# Fitting a nanobody to the strands and loops of an AIG2-like protein

How does a binder grip a surface rich in small side chains? The site considered here, on a bacterial gamma-glutamylcyclotransferase AIG2-like domain-containing protein, mixes threonine, alanine, serine and glycine with a few larger hydrophobic and charged residues. A partner must bury nonpolar surface while satisfying the polar groups it covers. All structures and binding outcomes here are computational predictions, not measurements.

Target: MRPELLFVYGTLRRGAGSRMHGLIARSGTFVGMATFQGLLYRIGTYPGAVASANPRHTVLGEIYRLRAPDFVFRRLDRYEGCGPGFGQDPEYARKRCPLTLASGEAVQAWIYLYIHHTEDLPLIPSGDFLHRSAR

Starting nanobody: QVQLQESGGGLVQAGGSLRLSCAASGNIDSINYMGWYRQAPGKEREFVAGIIGSYTSYADSVKGRFTISRDNAKNTVYLQMNSLKPEDTAVYYCAARGTTSPGLYWGQGTQVTVSS

Folding the sequences together gives this model.
């Protein structure tokens, strides 16, 4: 059974409020922080990332190595409303993309990318959904 | 296509501080990662600190003592090394990666020697 890497940048991150993070944490191992070359938008209470050709555009997230990827992805696809057999108007598509770990290592990981129009959505300029300016 | 030049190494007594600099030139717009690595005599090169956008990461052995920062206007990354110990003695290398690069670009290295 080959483990798969999953990159999460929004509500699935540790401490972001979704109980689905518990599924990820129980079924895998935290690998590290990483960035995806993209832009992060706010969609109401949750975010969506899209790819960017500009290497200065970064989305910060967490990478997990999943021990049971088929089981986890089946549940996450339902939660994100994507994948085969889900919704007539899904908001996300799961794609495998290259990413850079904070150690400098390049990896391939699955990411849920937002697939609707973003022109009317607020940008999250930091690229970090959990960015908190306490002061 | 990317050149990295380290500076700031030297000899310092234990408990002291040094600040390393690494200036990048060439095709720098494609770089999304910069970092510091070190190699002590008889040991393998190891990760020290890295920076991706605003996110920083550190090896456990240097957390709380070393700080990586980046000046995008000068295309320069820094490593502030405080509370230096003799075990920090090594050649320190700057490294960078572009988003499409299969490997790291490396600088020539700068010697840091911490005497007891």
């Amino acid at each position: 059974m080959r483990p798969e890497l999953l990159f999460v940048y929004g509500t699935l991150r540790r401490g972001a409020g979704s109980r689905m993070h518990g599924l990820i944490a129980r079924s895998g191992t935290f690998v590290g922080m990483a960035t995806f070359q993209g832009l992060l938008y706010r969609i109401g209470t949750y975010p969506g990332a899209v790819a960017s050709a500009n290497p200065r555009h970064t989305v910060l997230g967490e990478i997990y190595r999943l021990r049971a990827p088929d089981f986890v992805f089946r549940r996450l696809d339902r939660y994100e409303g994507c994948g085969p057999g889900f919704g007539q108007d899904p908001e996300y598509a799961r794609k495998r993309c290259p990413l850079t770990l904070a150690s400098g290592e390049a990896v391939q990981a699955w990411i849920y990318l937002y697939i609707h129009h973003t022109e009317d959505l607020p940008l999250i300029p930091s690229g970090d959904f959990l960015h908190r300016s306490a002061r | 296509q990317v050149q990295l030049q380290e500076s700031g190494g030297g000899l310092v007594q234990a408990g002291g501080s040094l600040r390393l600099s690494c200036a990048a030139s060439g095709n720098i717009d494609s770089i999304n990662y910069m970092g510091w690595y070190r190699q002590a005599p008889g040991k393998e090169r190891e990760f020290v600190a890295g920076i991706i956008g605003s996110y920083t990461s550190y090896a456990d052995s240097v957390k709380g003592r070393f700080t990586i920062s980046r000046d995008n206007a000068k295309n320069t990354v820094y490593l502030q090394m405080n509370s230096l110990k003799p075990e920090d003695t090594a050649v320190y290398y700057c490294a960078a990666r572009g988003t499409t690069s299969p490997g790291l670009y490396w600088g020539q290295g700068t010697q840091v020697t911490v005497s007891s």

Numbering is sequential along each chain and follows no antibody scheme. Every substitution is made in the nanobody, and each design is compared with the baseline, the best design so far.

## Design 1: Position 51

Isoleucine 51 to leucine alters a CDR2 residue with no persistent target contact. The modelled interaction gets stronger, and this design becomes the baseline. Leu51 makes no steady contact either, but the binder's Thr99 now packs against target Leu99 and hydrogen-bonds to target Thr100. The effect is probably indirect, perhaps through loop positioning.

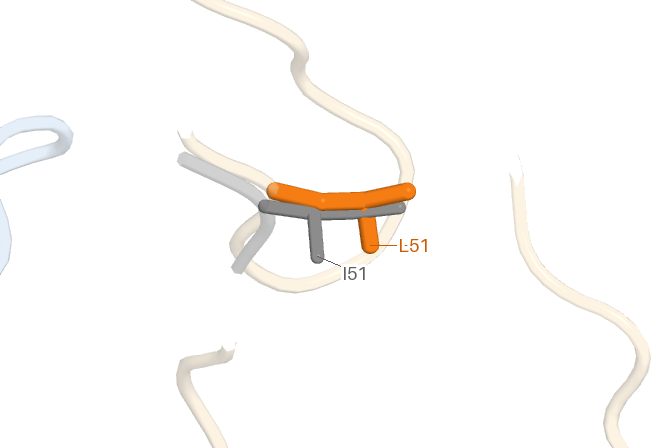
Isoleucine 51 to leucine, with the old side chain gray and the new one orange; target residues, blue in the close-ups, are too distant to appear here. Only one of the repeated predictions is pictured each time, with dashes for its possible hydrogen bonds; the text counts only contacts that most of the models share.

## Design 2: Positions 29, 33 and 50

The substitutions are aspartate 29 to phenylalanine and tyrosine 33 to serine in CDR1, and glycine 50 to phenylalanine in CDR2. Asp29 forms a salt bridge with target Arg56, Tyr33 lies against target Ser103 and Gly104 and hydrogen-bonds to the Ser103 backbone, and Gly50 grazes target Ala102.

The combination is predicted to be very harmful, leaving no reliable pose. Lost charge pairing, lost aromatic packing and crowding at position 50 could each contribute.

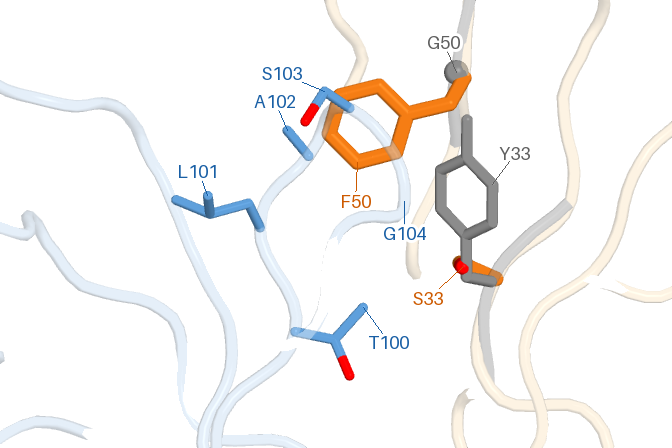
Tyrosine 33 to serine and glycine 50 to phenylalanine, overlaid on the baseline pose beside target Thr100 through Gly104.

## Design 3: Positions 28 and 52

Isoleucine 28 to leucine accompanies isoleucine 52 to threonine. In CDR1, Ile28 makes a backbone hydrogen bond with target Arg56; in CDR2, Ile52 rests on target Thr35, Thr100 and Ala102.

The modelled interaction gets much weaker, and its geometry becomes uncertain. Leucine retains the backbone groups, so the smaller, more polar Thr52 is the likelier cause, though it is not tested alone.

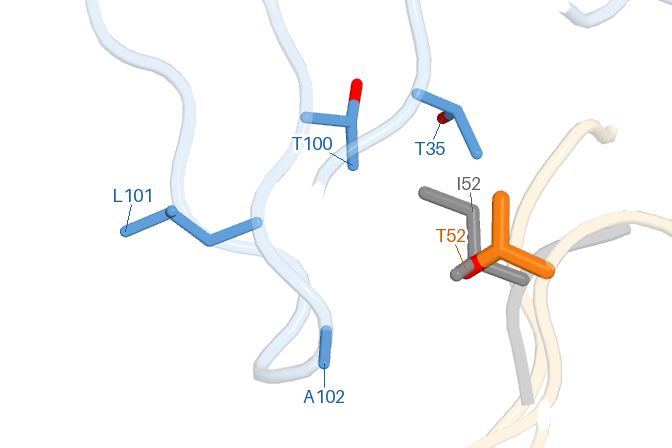
Isoleucine 52 to threonine, with target Thr35, Thr100, Leu101 and Ala102.

## Design 4: Position 97

Arginine 97 to leucine replaces a CDR3 residue that hydrogen-bonds to the backbone of target Gly104 and packs against Gly104 and Ala106. This single change is predicted to be severely harmful, and no dependable pose emerges. Leucine is shorter and has no side-chain donor, which suggests that arginine's reach and hydrogen bonding matter here.

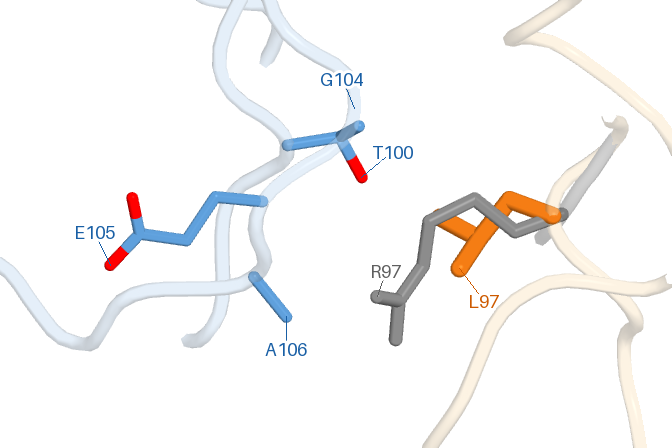
Arginine 97 to leucine, overlaid on the baseline pose near target Gly104, Glu105 and Ala106.

## Design 5: Positions 31 and 56

Isoleucine 31 to leucine is paired with threonine 56 to alanine. Ile31, in CDR1, only brushes target Arg56, while Thr56, in CDR2, has no lasting contact.

The pair is predicted to be helpful and enters the baseline. Leu31 lightly touches target Pro55 and Arg56, and Ala56 stays clear. Elsewhere, binder Asn32 gains packing with target Pro55, and binder Tyr33 gains packing and a hydrogen bond to the backbone at target Ala102. The binder's Ile52, Tyr55 and Thr99 each lose some packing. CDR1 may sit better, but neither substitution can be credited alone.

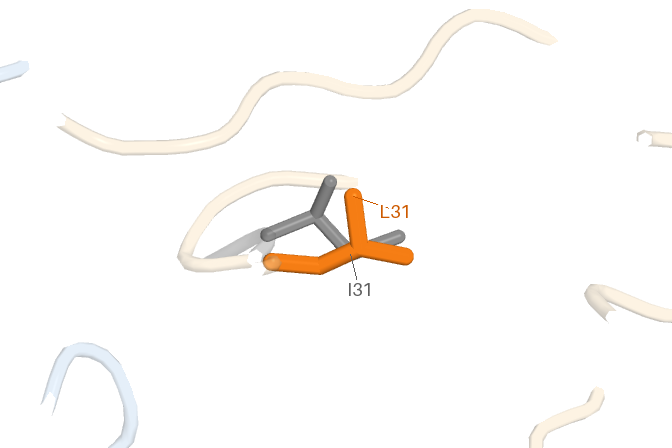
Isoleucine 31 to leucine, with no target residue near enough to draw.

## Design 6: Position 53

Glycine 53 to arginine introduces a long, charged side chain where CDR2 skims target Thr35 and Thr58. The modelled interaction gets far weaker.

Arg53 hydrogen-bonds to the side chain of target Thr58 and the backbones of Thr58 and Ser126, but the nanobody shifts. Its CDR1 finds new contacts while giving up those just gained at target Pro55 and the Ala102 backbone. Arginine apparently cannot fit the original arrangement, and new hydrogen bonds need not repay such a disturbance.

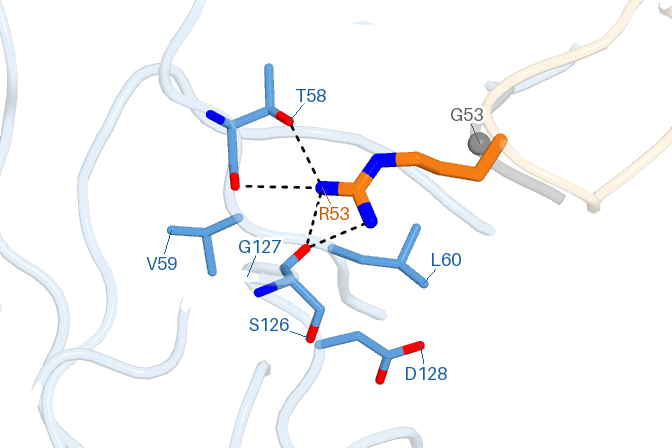
Glycine 53 to arginine, with the old binder overlaid on the new pose near target Thr58, Leu60 and Ser126.

## Design 7: Position 55

Tyrosine 55 to glycine removes a CDR2 ring that lies against target Met33 and Leu60. A large weakening is predicted, with no trustworthy pose. The ring probably shields these hydrophobic side chains from water, and glycine may also loosen the loop.

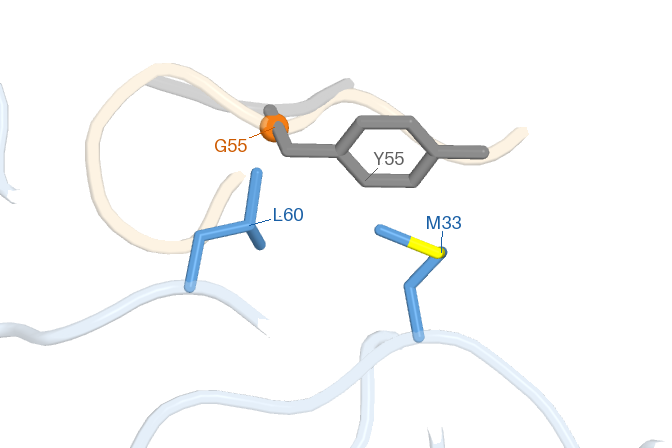
Tyrosine 55 to glycine, overlaid on the baseline pose beside target Met33 and Leu60.

## Design 8: Positions 53 and 55

Glycine 53 to arginine and tyrosine 55 to glycine now appear together, altering the light contact with target Thr35 and Thr58 and the packing on target Met33 and Leu60. The modelled interaction is much weaker and has no well-defined pose. Each substitution is unfavorable alone, and removing the ring evidently does not compensate for adding the arginine.

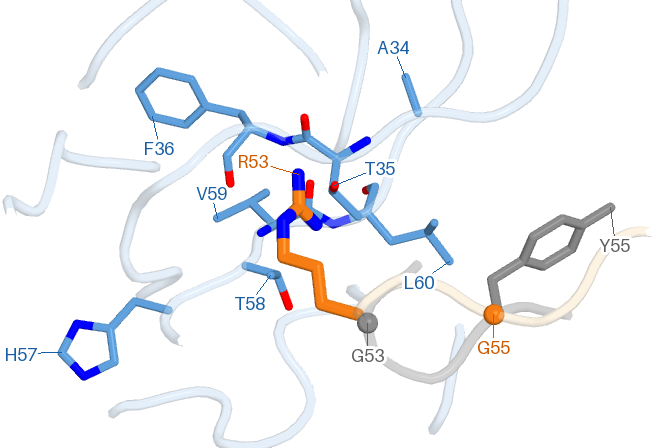
Glycine 53 to arginine and tyrosine 55 to glycine, overlaid on the baseline pose near target Thr35, Thr58 and Leu60.

## Design 9: Positions 32 and 97

Asparagine 32 to glutamine joins arginine 97 to tyrosine. Asn32 touches target Pro55 and hydrogen-bonds to target Thr100, while Arg97 bonds to the target's Gly104 backbone.

Together they are predicted to be very harmful, and the nanobody cannot be placed with confidence. Given Design 4, losing arginine is a plausible cause, since tyrosine's rigid ring may not position a donor equivalently. Gln32 may also contribute.

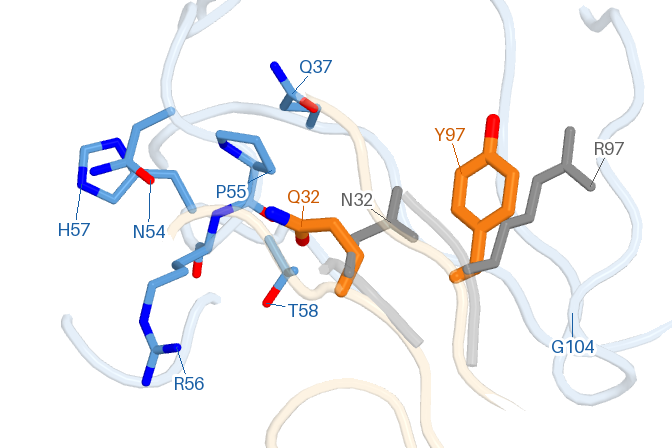
Arginine 97 to tyrosine and asparagine 32 to glutamine, overlaid on the baseline pose near target Gln37, Pro55 and Gly104.

## Design 10: Positions 32, 33 and 52

This design combines asparagine 32 to leucine, tyrosine 33 to tryptophan and isoleucine 52 to leucine. Asn32 contacts target Pro55 and Thr100. Tyr33 covers target Thr100 and Ala102 through Gly104, bonding to the Ala102 and Ser103 backbones. Ile52 sits against target Met33, Ala34, Thr35, Leu60, Leu101 and Ala102.

The modelled interaction gets stronger, so all three substitutions are carried forward. Leu32 packs against target Gln37 and Pro55, without the Thr100 hydrogen bond. Trp33 keeps tyrosine's packing partners and the Ala102 bond but loses the Ser103 bond, and Leu52 keeps isoleucine's neighbors. Better nonpolar burial may outweigh the lost hydrogen bonds, although the individual contributions are unresolved.

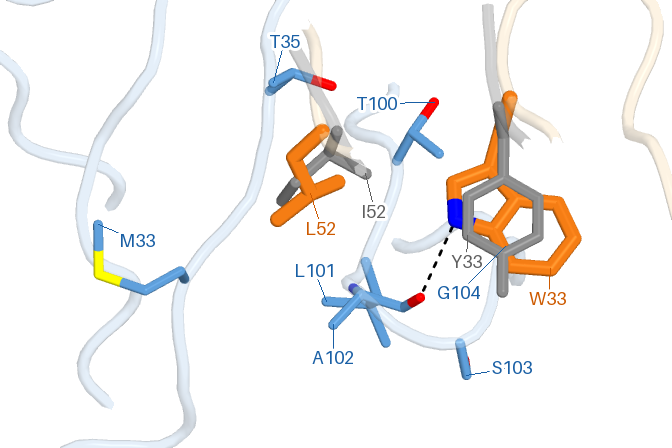
Isoleucine 52 to leucine and tyrosine 33 to tryptophan, with target Met33, Thr35 and Thr100 through Gly104.

## Design 11: Position 53

Glycine 53 to arginine is made on the new baseline, where the glycine still just reaches target Thr35 and Thr58. The predicted harm is large, and this time no credible pose is found. As in Design 6, there seems to be too little room for arginine.

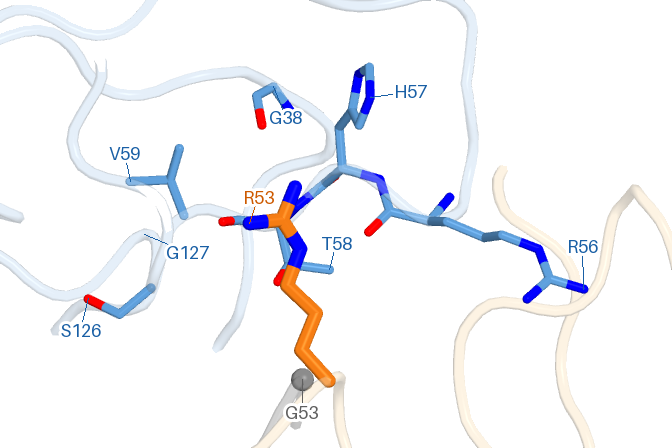
Glycine 53 to arginine, overlaid on the baseline pose near target Arg56, Thr58 and Ser126.

## Design 12: Positions 31 and 32

Leucine 31 to phenylalanine and leucine 32 to proline alter adjacent CDR1 residues. Leu31 grazes target Pro55, and Leu32 packs against target Gln37 and Pro55.

The modelled interaction gets weaker. Phe31 has no steady contact, and Pro32 only brushes target Pro55. Reduced packing is a likely explanation, and proline may also constrain the loop.

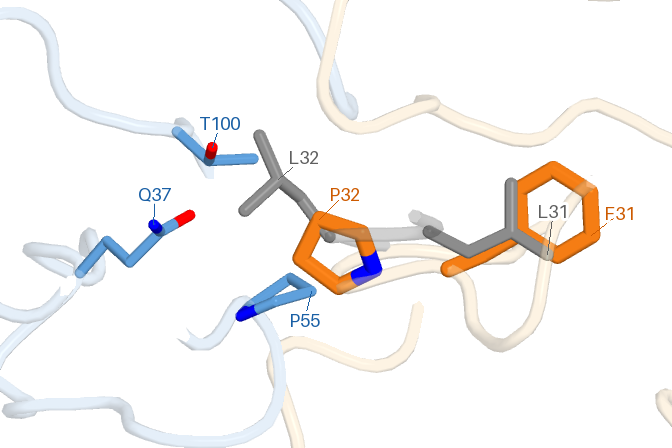
Leucine 32 to proline and leucine 31 to phenylalanine, with target Gln37, Pro55 and Thr100.

## Design 13: Positions 31 and 50

Leucine 31 to threonine comes with glycine 50 to tryptophan. The old residues lightly touch target Pro55 and Ala102, respectively. These changes are predicted to be strongly harmful, with no reliable placement of the binder. As in Design 2, a large ring at position 50 may crowd the target loop, but neither design isolates that effect.

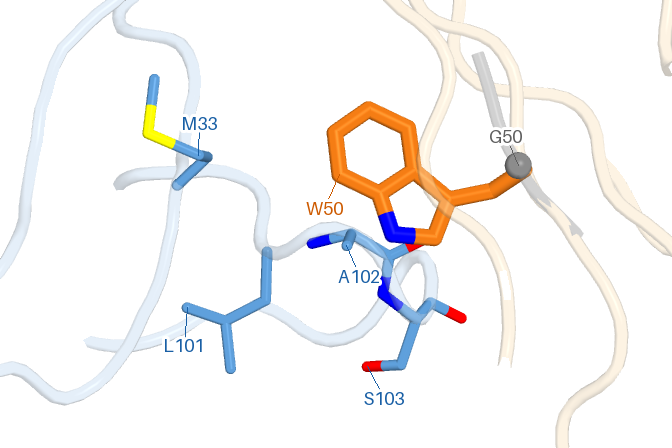
Glycine 50 to tryptophan, overlaid on the baseline pose near target Met33 and Leu101 through Ser103.

## Design 14: Positions 28 and 52

The substitutions are isoleucine 28 to threonine and leucine 52 to isoleucine. Ile28 now has no persistent contact, whereas Leu52 occupies the target patch around Met33, Leu60 and Leu101.

A weaker modelled interaction results. Thr28 also stays off the target, and Ile52 keeps most of leucine's neighbors but exchanges target Leu101 for Thr100. Leucine's branching may fit better, though an indirect effect of Thr28 remains possible.

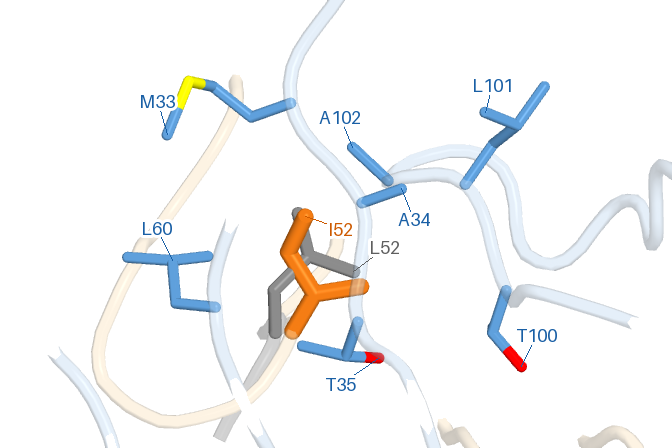
Leucine 52 to isoleucine, with target Met33, Thr35, Leu60, Thr100 and Leu101.

## Design 15: Positions 33 and 52

Tryptophan 33 to alanine is combined with leucine 52 to isoleucine. Trp33 covers the target's Ala102–Gly104 turn and bonds to the Ala102 backbone, while Leu52 packs on the neighboring hydrophobic patch.

The modelled interaction gets far weaker, and no convincing pose remains. Because Ile52 is compatible with a defined pose in Design 14, loss of the tryptophan ring is probably the main cause.

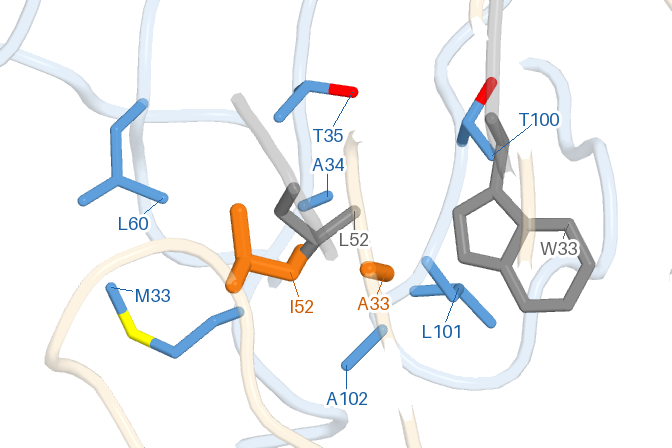
Leucine 52 to isoleucine and tryptophan 33 to alanine, overlaid on the baseline pose near target Met33, Leu60, Thr100 and Ala102.

## What the target asks of a binder

Design 10 is the best overall, with a confidently modelled interface and a predicted interaction far stronger than at the start. It carries Leu31, Leu32, Trp33, Leu51, Leu52 and Ala56.

Final nanobody: QVQLQESGGGLVQAGGSLRLSCAASGNIDSLLWMGWYRQAPGKEREFVAGLLGSYASYADSVKGRFTISRDNAKNTVYLQMNSLKPEDTAVYYCAARGTTSPGLYWGQGTQVTVSS

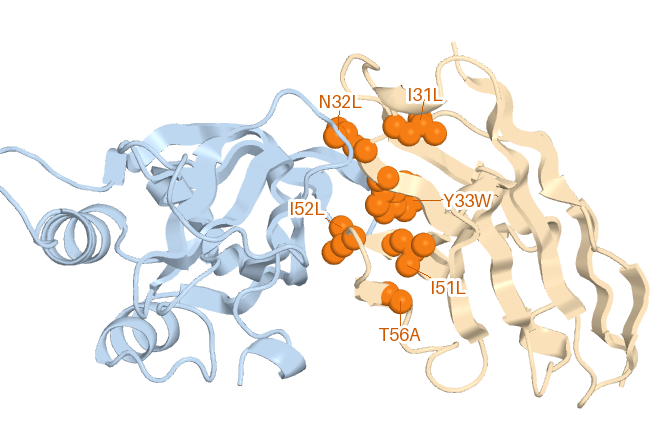
The final complex, with the target pale blue, the binder pale orange and side chains that differ from the start as orange spheres.

The predictions favor a binder that covers the target's Ala102–Gly104 turn and hydrogen-bonds to its backbone. This calls for a large aromatic at binder position 33, tryptophan in the best design, and arginine at 97. The binder's framework residues Tyr37 and Phe47 also contact this turn, although they are never varied.

Alongside the turn, target Met33 and Leu60 suit hydrophobic packing from leucine at binder position 52 and tyrosine at 55. At the edge, binder Leu32 covers target Gln37 and Pro55, and binder Asp29 pairs with target Arg56. The evidence is clearest for Arg97 and Tyr55, each replaced alone.

The predictions argue against arginine at binder position 53 and, less directly, against large rings at 50, proline at 32, threonine at 52 and small residues at 33. They favor keeping glycine at 50 and 53, where light contact with the target appears to leave little spare room.